# A helical minibinder against a DUF2383 domain-containing protein

The starting design was an 84-residue minibinder that laid its third and fourth helices against a largely helical face of its target, a DUF2383 domain-containing protein. All structures and binding changes described here were computed, not measured.

Target sequence: MEANKSYKSFNENKSIEELKYNMLQYTIRIEEELIEYKFYQNLIEASTFKGNSMNLFENLEMFKKDIKTTEKEAFALLDEIKLHSNSISNKIECDDLSCDNFFINKHNELEEKTYNFFRKCKAFKIQMFQYLESVLKI

Starting binder: MNIEVAREVVEELKEELKDVPEVRGDLEELRRLLPTGDLEKMLEVFMRIIEKLSDNKYILIVIRGAFRVMFGVDEEFDRKYGPQ

Here is the predicted structure of the unmutated complex.
Amino acid sequence: MEANKSYKSFNENKSIEELKYNMLQYTIRIEEELIEYKFYQNLIEASTFKGNSMNLFENLEMFKKDIKTTEKEAFALLDEIKLHSNSISNKIECDDLSCDNFFINKHNELEEKTYNFFRKCKAFKIQMFQYLESVLKI
Amino acid sequence: MNIEVAREVVEELKEELKDVPEVRGDLEELRRLLPTGDLEKMLEVFMRIIEKLSDNKYILIVIRGAFRVMFGVDEEFDRKYGPQ
């Protein structure tokens, strides 16, 4: 039932437009996460936190590594979204149901990647704030 | 960013930081920036405020306010760190 999307009709221009709209929304949210991670980087480097605890340097290096990894993932995901959006824009040349199923499957894979990325960002936000709170309440 | 929520947060910050006149101008600049939606400029203003503060209580208040202004409400985050 939900496993076979090749029978989704081309009325259907709505679903292509929905795919493009979703990709735009994901782009916006990922770009906002990059700004949020810029904020984390600024907080870690702020003079307020330098030299405040015995383990501060090691914990900061862990967070810096995680920030870099997340930024790299964000840029890679933005590139994938851009390529997928371009593929959707060219879909008019592809009229058969296999082509629709291909784009739907690609879209679903990218949504899963995006969802997992946001879950990781959410977990990092909690860990970062807990750390900052602990350092500041000493 | 929800501009109405952000305005409320800025007013809360002004009240909570009323004893720190050094950041009053910065908070007014932040209020002025809200309609622009320029998150990078808001980030710069928030960092300038944080660097002027020496009391960790105020620093945590500003960090929480910055999240609420720039990045919006998050249910799990608000449960742990948001206002009650």
């Amino acid at each position: 039932m939900e496993a076979n999307k090749s029978y989704k009709s081309f009325n259907e221009n709505k679903s292509i437009e929905e795919l493009k709209y979703n990709m735009l929304q994901y782009t916006i949210r990922i770009e906002e996460e990059l700004i949020e991670y810029k904020f984390y980087q600024n907080l870690i480097e702020a003079s307020t936190f330098k030299g405040n605890s015995m383990n501060l340097f090691e914990n900061l290096e862990m967070f810096k590594k995680d920030i870099k990894t997340t930024e790299k993932e964000a840029f890679a995901l933005l590139d994938e979204i851009k390529l997928h959006s371009n593929s959707i824009s060219n879909k008019i040349e592809c009229d058969d149901l296999s082509c629709d199923n291909f784009f739907i499957n690609k879209h679903n894979e990218l949504e899963e990647k995006t969802y997992n990325f946001f879950r990781k960002c959410k977990a990092f936000k909690i860990q970062m704030f807990q750390y900052l709170e602990s350092v500041l309440k000493i | 960013m929800n501009i109405e929520v952000a305005r409320e947060v800025v007013e809360e910050l002004k009240e909570e930081l009323k004893d720190v006149p050094e950041v009053r101008g910065d908070l007014e600049e932040l209020r002025r920036l809200l309609p622009t939606g320029d998150l990078e400029k808001m980030l710069e203003v928030f960092m300038r405020i944080i660097e002027k503060l020496s009391d960790n209580k105020y620093i945590l208040i500003v960090i929480r306010g910055a999240f609420r202004v720039m990045f919006g409400v998050d249910e799990e985050f608000d449960r742990k760190y948001g206002p009650q």

On binder helix 3, L39, L43 and M47 followed the target helix from I35 to L43. On helix 4, F67 reached target F39, Y40, K125 and F129, while F77 and Y81 gathered around target F129. Each mutant was made from and compared with the best design so far, the incumbent.

## Helix 4 and its neighbours

The I59L/F77Y mutant was predicted to be a far worse binder than the starting design. Binder residue 59 lost its hold on target L136, and in a different pose residue 77 left target K125 and F129 for Q25, Y26 and R29. Both replacements were chemically modest, and neither could be blamed alone. The starting design stayed.

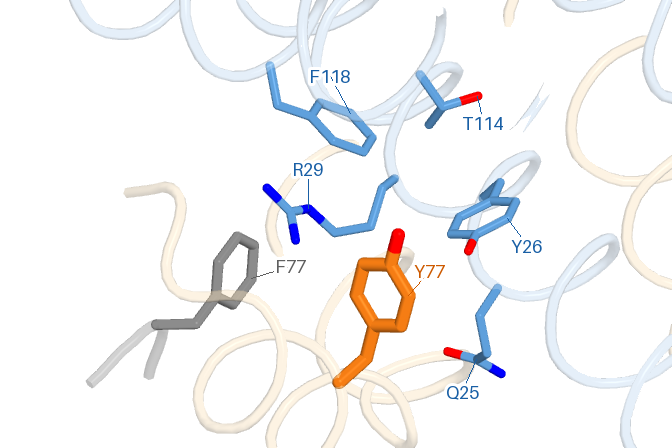
F77Y near target Q25, Y26 and R29, with the old binder laid onto the new pose (old side chain gray, new orange, target residues blue). The close-ups each come from a single predicted structure, whose polar contacts are dashed; some don't hold up in repeat predictions, and the text doesn't count them.

With F71Y/V73I, the modelled interaction was reinforced. Binder F71 had rested against target I35, E36 and F39, whereas the tyrosine lay against R29, and binder M70 picked up target E36 and Y40. A hydroxyl may suit these charged surroundings, although V73I, which made no lasting contact, could have contributed indirectly. This mutant became the incumbent.

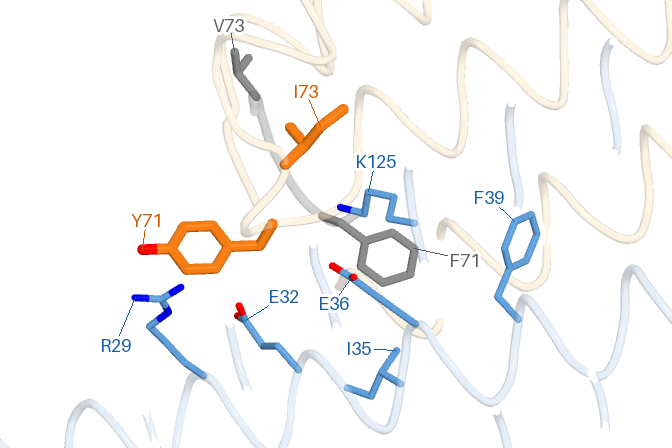
F71Y and V73I with target R29, I35, E36 and F39.

No real effect on affinity was expected from L43V/I63L/R64H/I73K. In a shifted pose, binder L63 added target F49 and L132 to its hydrophobic neighbours, and K73 formed salt bridges with target E32 and E36. However, binder residues 64, 77 and 81 all came away from target F129. Gains and losses may have cancelled, and the incumbent stood.

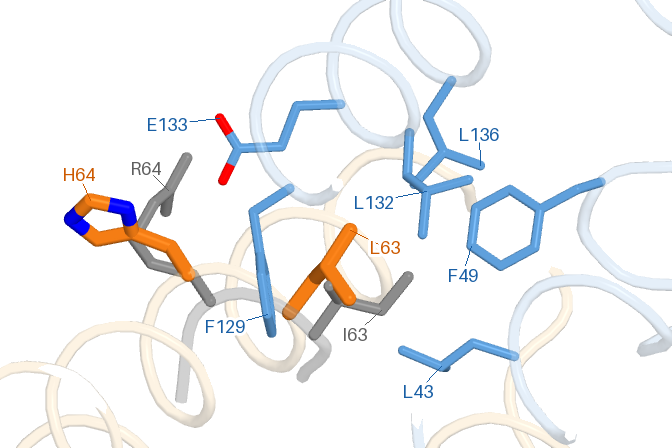
I63L and R64H with target L43, F49, F129 and L132.

## The patch around target F39

The M70K/K80T mutant was predicted to bind less tightly than the incumbent and was dropped. Binder M70 had covered target E36, F39 and Y40. The lysine paired with target E33 and E36, but abandoned the rings and approached the like charge of K125. Residue 80 gave up only a glancing contact with target Q130, so lost hydrophobic packing at 70 seemed the likelier cause.

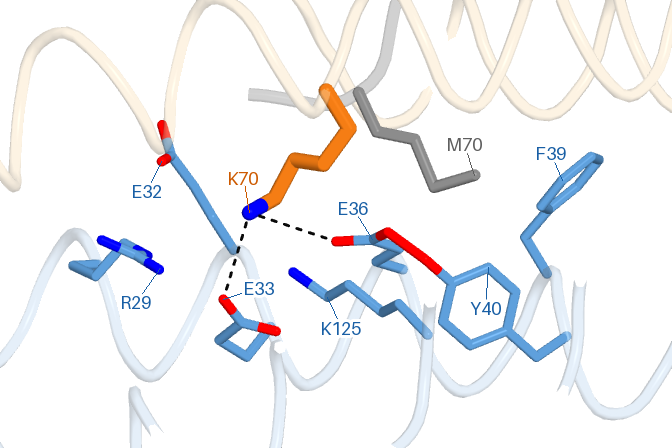
M70K among target E33, E36, F39, Y40 and K125.

L43D/M47A was strongly unfavorable for predicted binding and was discarded. Both helix 3 residues had leaned on target F39, with M47 also reaching target N42 and L43. The mutant could not be placed reliably, so its contacts were unknown. Putting a carboxylate against an aromatic ring while shortening its neighbour plausibly spoiled this hydrophobic patch.

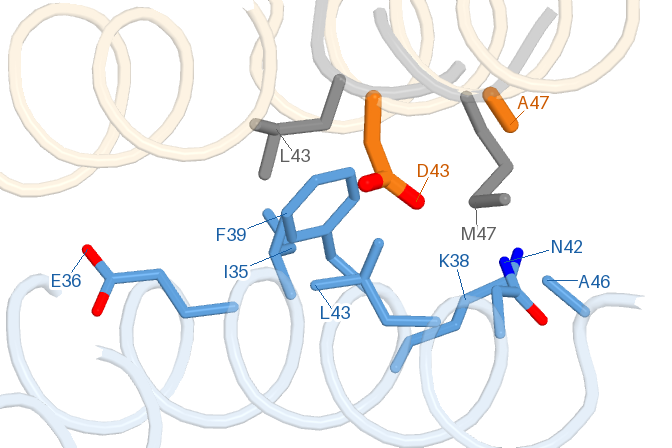
L43D and M47A laid onto the earlier design's pose, near target F39, N42 and L43.

## The target's C-terminal stretch and the adjoining face

The L39F/E40M/F77Y/Y81V mutant was computed to be a much poorer binder than the incumbent, which stayed. Binder residue 40 lost its salt bridge to target K38. Binder Y81 had lain against target F129 and E133 and hydrogen-bonded to Q130, which the valine merely grazed. A new hydrogen bond from binder Y77 to target E133 apparently could not compensate. F77Y had again accompanied a large loss, though again in company.

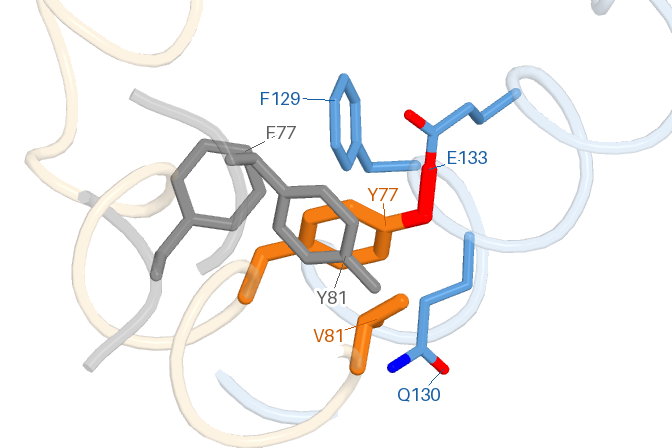
F77Y and Y81V beside target F129, Q130 and E133, with the old binder laid onto the new pose.

With N56W/K80Y, the predicted interaction was severely undermined, and neither replacement was kept. The tryptophan, in the binder loop before helix 4, retained target L136 and added K137. Binder Y80 found no stable partner, and I59 lost target T48. These small contact changes did not explain so large a drop.

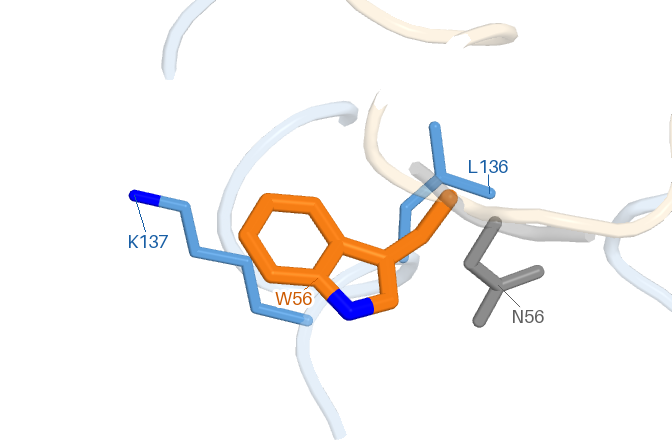
N56W beside target L136 and K137.

The expected effect of L43Y/R64L/F67H/Y81W on affinity was negligible. Binder F67 had nestled among target Y40, L43, K125, M128, F129 and L132; histidine kept only K125, to which it hydrogen-bonded. Meanwhile, the larger binder Y43 spread onto target I35 and E36, and W81 reached target I126, perhaps making up the difference. The incumbent was retained.

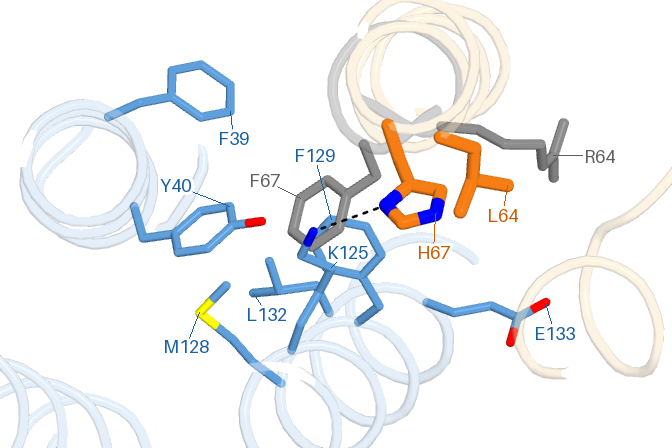
F67H and R64L with target Y40, K125, M128 and F129.

The F46E/K80R mutant was expected to bind far less tightly than the incumbent and was set aside. Binder F46 had sat against target F39, while K80 had only brushed target Q130. No dependable pose emerged for the mutant. As with L43D, an acid had replaced a hydrophobic partner of target F39, making F46E the more plausible culprit.

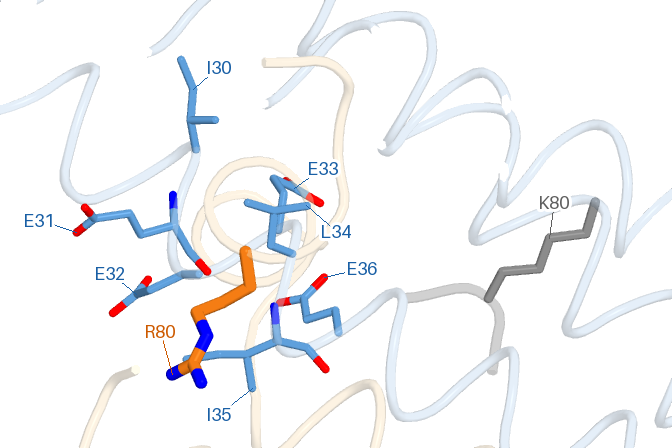
K80R laid onto the earlier design's pose, with target I30 through E36 drawn.

## The end of helix 4 and the target's N-terminal side

S54K/Y58L/Y71R/Y81F was favorable for modelled binding. The pose shifted: binder residue 81 left target F129, Q130 and E133 for Y21 and Q25, and residue 71 moved from target R29 to K125. Binder K54 just skimmed target A46 and T48, and L58 made no persistent contact. Helix 3 gained packing against target E32, E36 and F39 but lost its salt bridge to K38. The benefit may have come from the new seating as a whole, and all four replacements passed into the new incumbent.

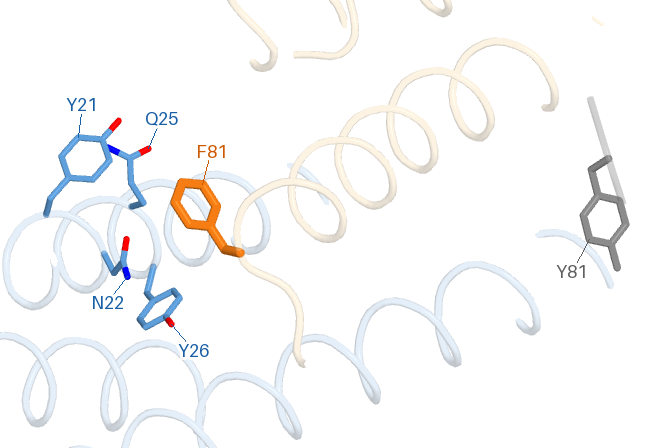
Y81F near target Y21 and Q25, with the old binder laid onto the new pose.

The L39R/L43F/R64V/R71M mutant was predicted to be a worse binder than this incumbent and was not kept. It adopted a different pose, with binder R39 pairing with target E18, and binder F43 and V64 settling around target Y21. Those contacts apparently did not repay the loss of target F39 at position 43, F129 and E133 at 64, and K125 at 71.

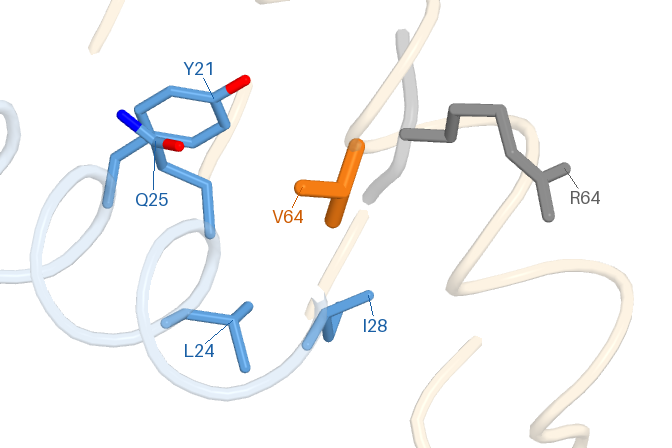
R64V with target Y21, L24, Q25 and I28, the old binder laid onto the new pose.

With L39Y/F77R, the computed interaction was weakened. In the incumbent, binder F77 lay among target Q25, Y26, R29 and F118. Arginine formed salt bridges with target E32, E33 and E36, but of its old neighbours kept only the like-charged R29. Binder Y39 hydrogen-bonded to target E36, while D74 lost its salt bridge to target R29. The ring's packing was probably worth more than the new polar contacts, and the incumbent held.

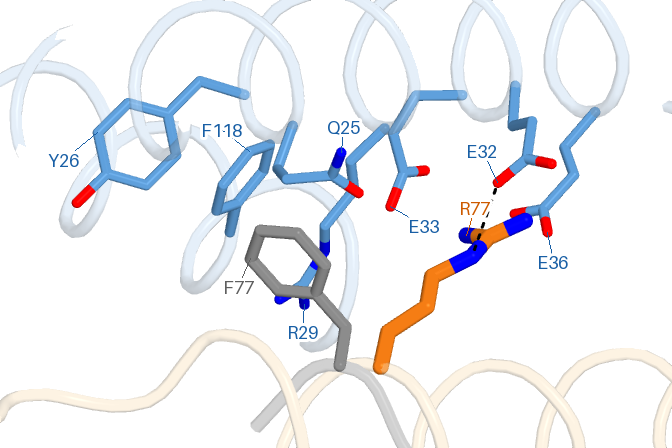
F77R among target Y26, R29, E32, E33, E36 and F118.

## Around target F129

For E40V/R64E, essentially no change in affinity was expected, and the incumbent remained. Binder residue 40 still touched target I35. Residue 64 stayed against target F129 but lost its salt bridge with E133. Tolerance of a charge reversal suggested that this ion pair contributed little.

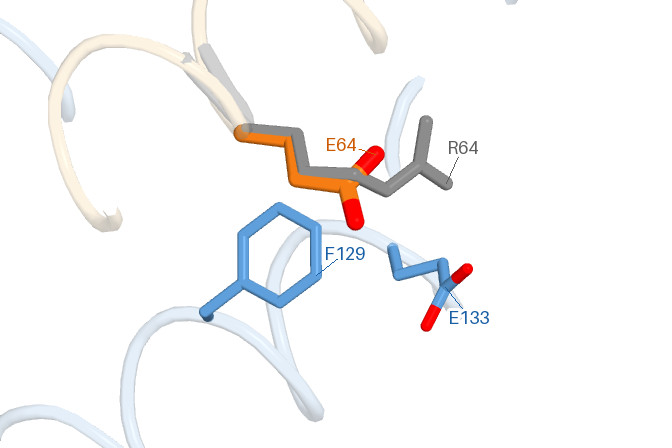
R64E beside target F129 and E133.

The F67L/F81L mutant was predicted to bind about as well as the incumbent and did not displace it. Binder L67 kept target K125 and F129 while giving up Y40, L43 and M128. Binder L81 met target N22 and Q25 and made a backbone hydrogen bond to Y115. Smaller hydrophobic side chains seemed sufficient at both positions.

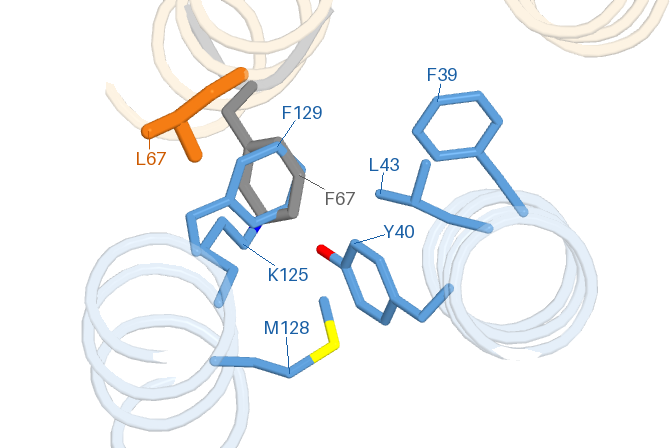
F67L with target Y40, L43, K125, M128 and F129.

L39I/F67I was roughly neutral for predicted binding and was not adopted. Binder residue 39 went from lying along target E32, I35 and E36 to scarcely reaching E32, and I67 retained only target F129. Despite its central position, the ring of binder F67 again appeared dispensable.

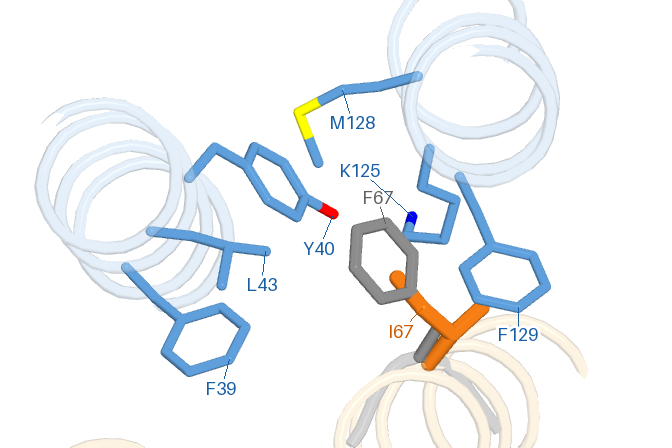
F67I with target F39, Y40, M128 and F129.

## Around target L43

With G25D/M47L/I73V/D78E, the modelled interaction was essentially undisturbed, so the incumbent stayed. Binder residue 25, on helix 2, had no stable target contact in either form. The other replacements were conservative: L47 kept target F39 and N42 but lost L43, V73 still met target R29, and E78 preserved the salt bridge to target K122.

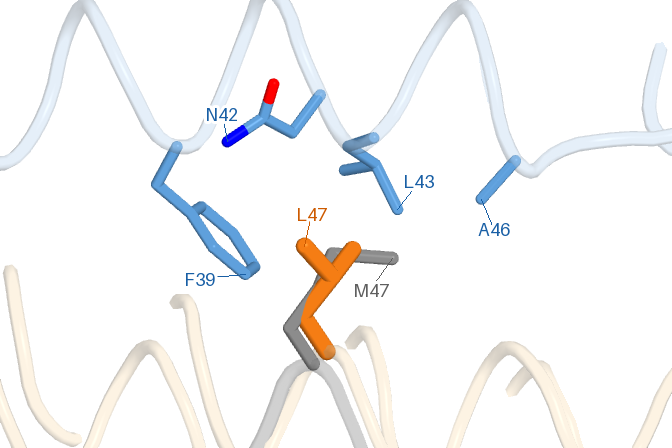
M47L near target F39, N42, L43 and A46.

The expected effect of M47F/L60K/R64Y/P83F on affinity was close to none. Binder F47 extended to target A46, and K60 hydrogen-bonded to the backbone of target E133 and I138. Possibly offsetting this, binder residue 64 lost its salt bridge to target E133, and residue 83 left target Y115. Nothing was carried forward.

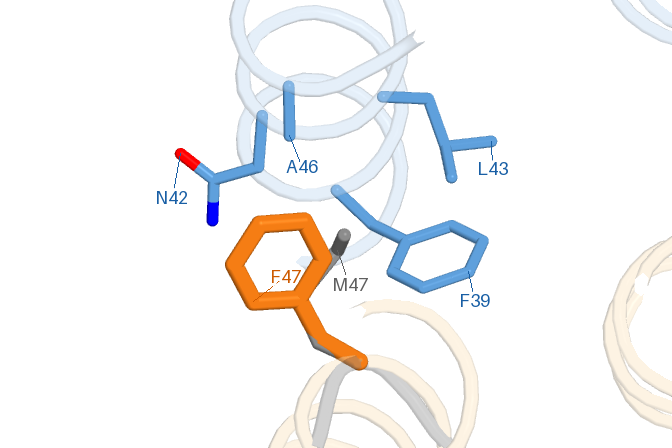
M47F near target F39, N42, L43 and A46.

The I63F/M70D/I73W/F77H mutant was predicted to bind far less tightly than the incumbent. In a shifted pose, binder F63 added target Y40, M128 and L132, and W73 added target F118. However, binder D70 left target F39 and Y40, pairing with K125 close to the like charge of E33, and binder H77 traded its former neighbours for target Y115. Polar residues at 70 and 77 had accompanied earlier losses and were the likeliest cause.

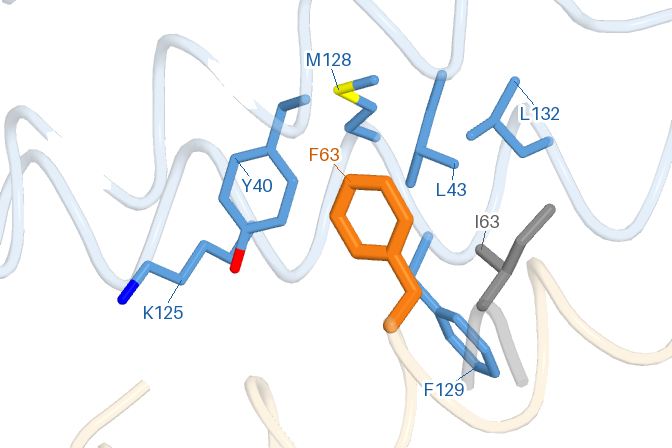
I63F among target Y40, L43, M128, F129 and L132, with the old binder laid onto the new pose.

## The whole interface

The best design carried S54K/Y58L/F71R/V73I/Y81F relative to the start, with position 71 having passed through tyrosine. It was predicted to bind far better than the starting design, and its interface was modelled with confidence.

Final binder: MNIEVAREVVEELKEELKDVPEVRGDLEELRRLLPTGDLEKMLEVFMRIIEKLKDNKLILIVIRGAFRVMRGIDEEFDRKFGPQ

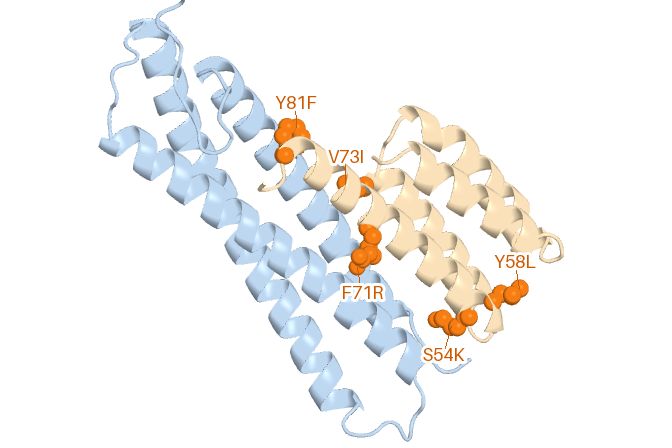
The final complex, with the target pale blue, the binder pale orange and side chains that differ from the start as orange spheres.

The predictions favored a hydrophobic core over target F39, Y40, L43 and F129, supplied by binder positions 43, 47, 50, 63, 66, 67 and 70. Size was negotiable at 43, 47, 63 and 67, and 67 even accepted histidine alongside other replacements. Further along helix 4, they favored F77 against target Y26, R29 and F118, and phenylalanine or leucine at 81 near target Q25. Acids at binder 74 and 78 complemented target R29, K122 and K125, while position 64 tolerated either charge.

Because replacements always came in groups, these single-position preferences remain inferences. The predictions argued against acids at binder 43 or 46, either charge in place of M70, and more polar substitutes for F77, even tyrosine. Above all, they favored keeping the nonpolar packing of M70 and F77 over exchanging it for salt bridges.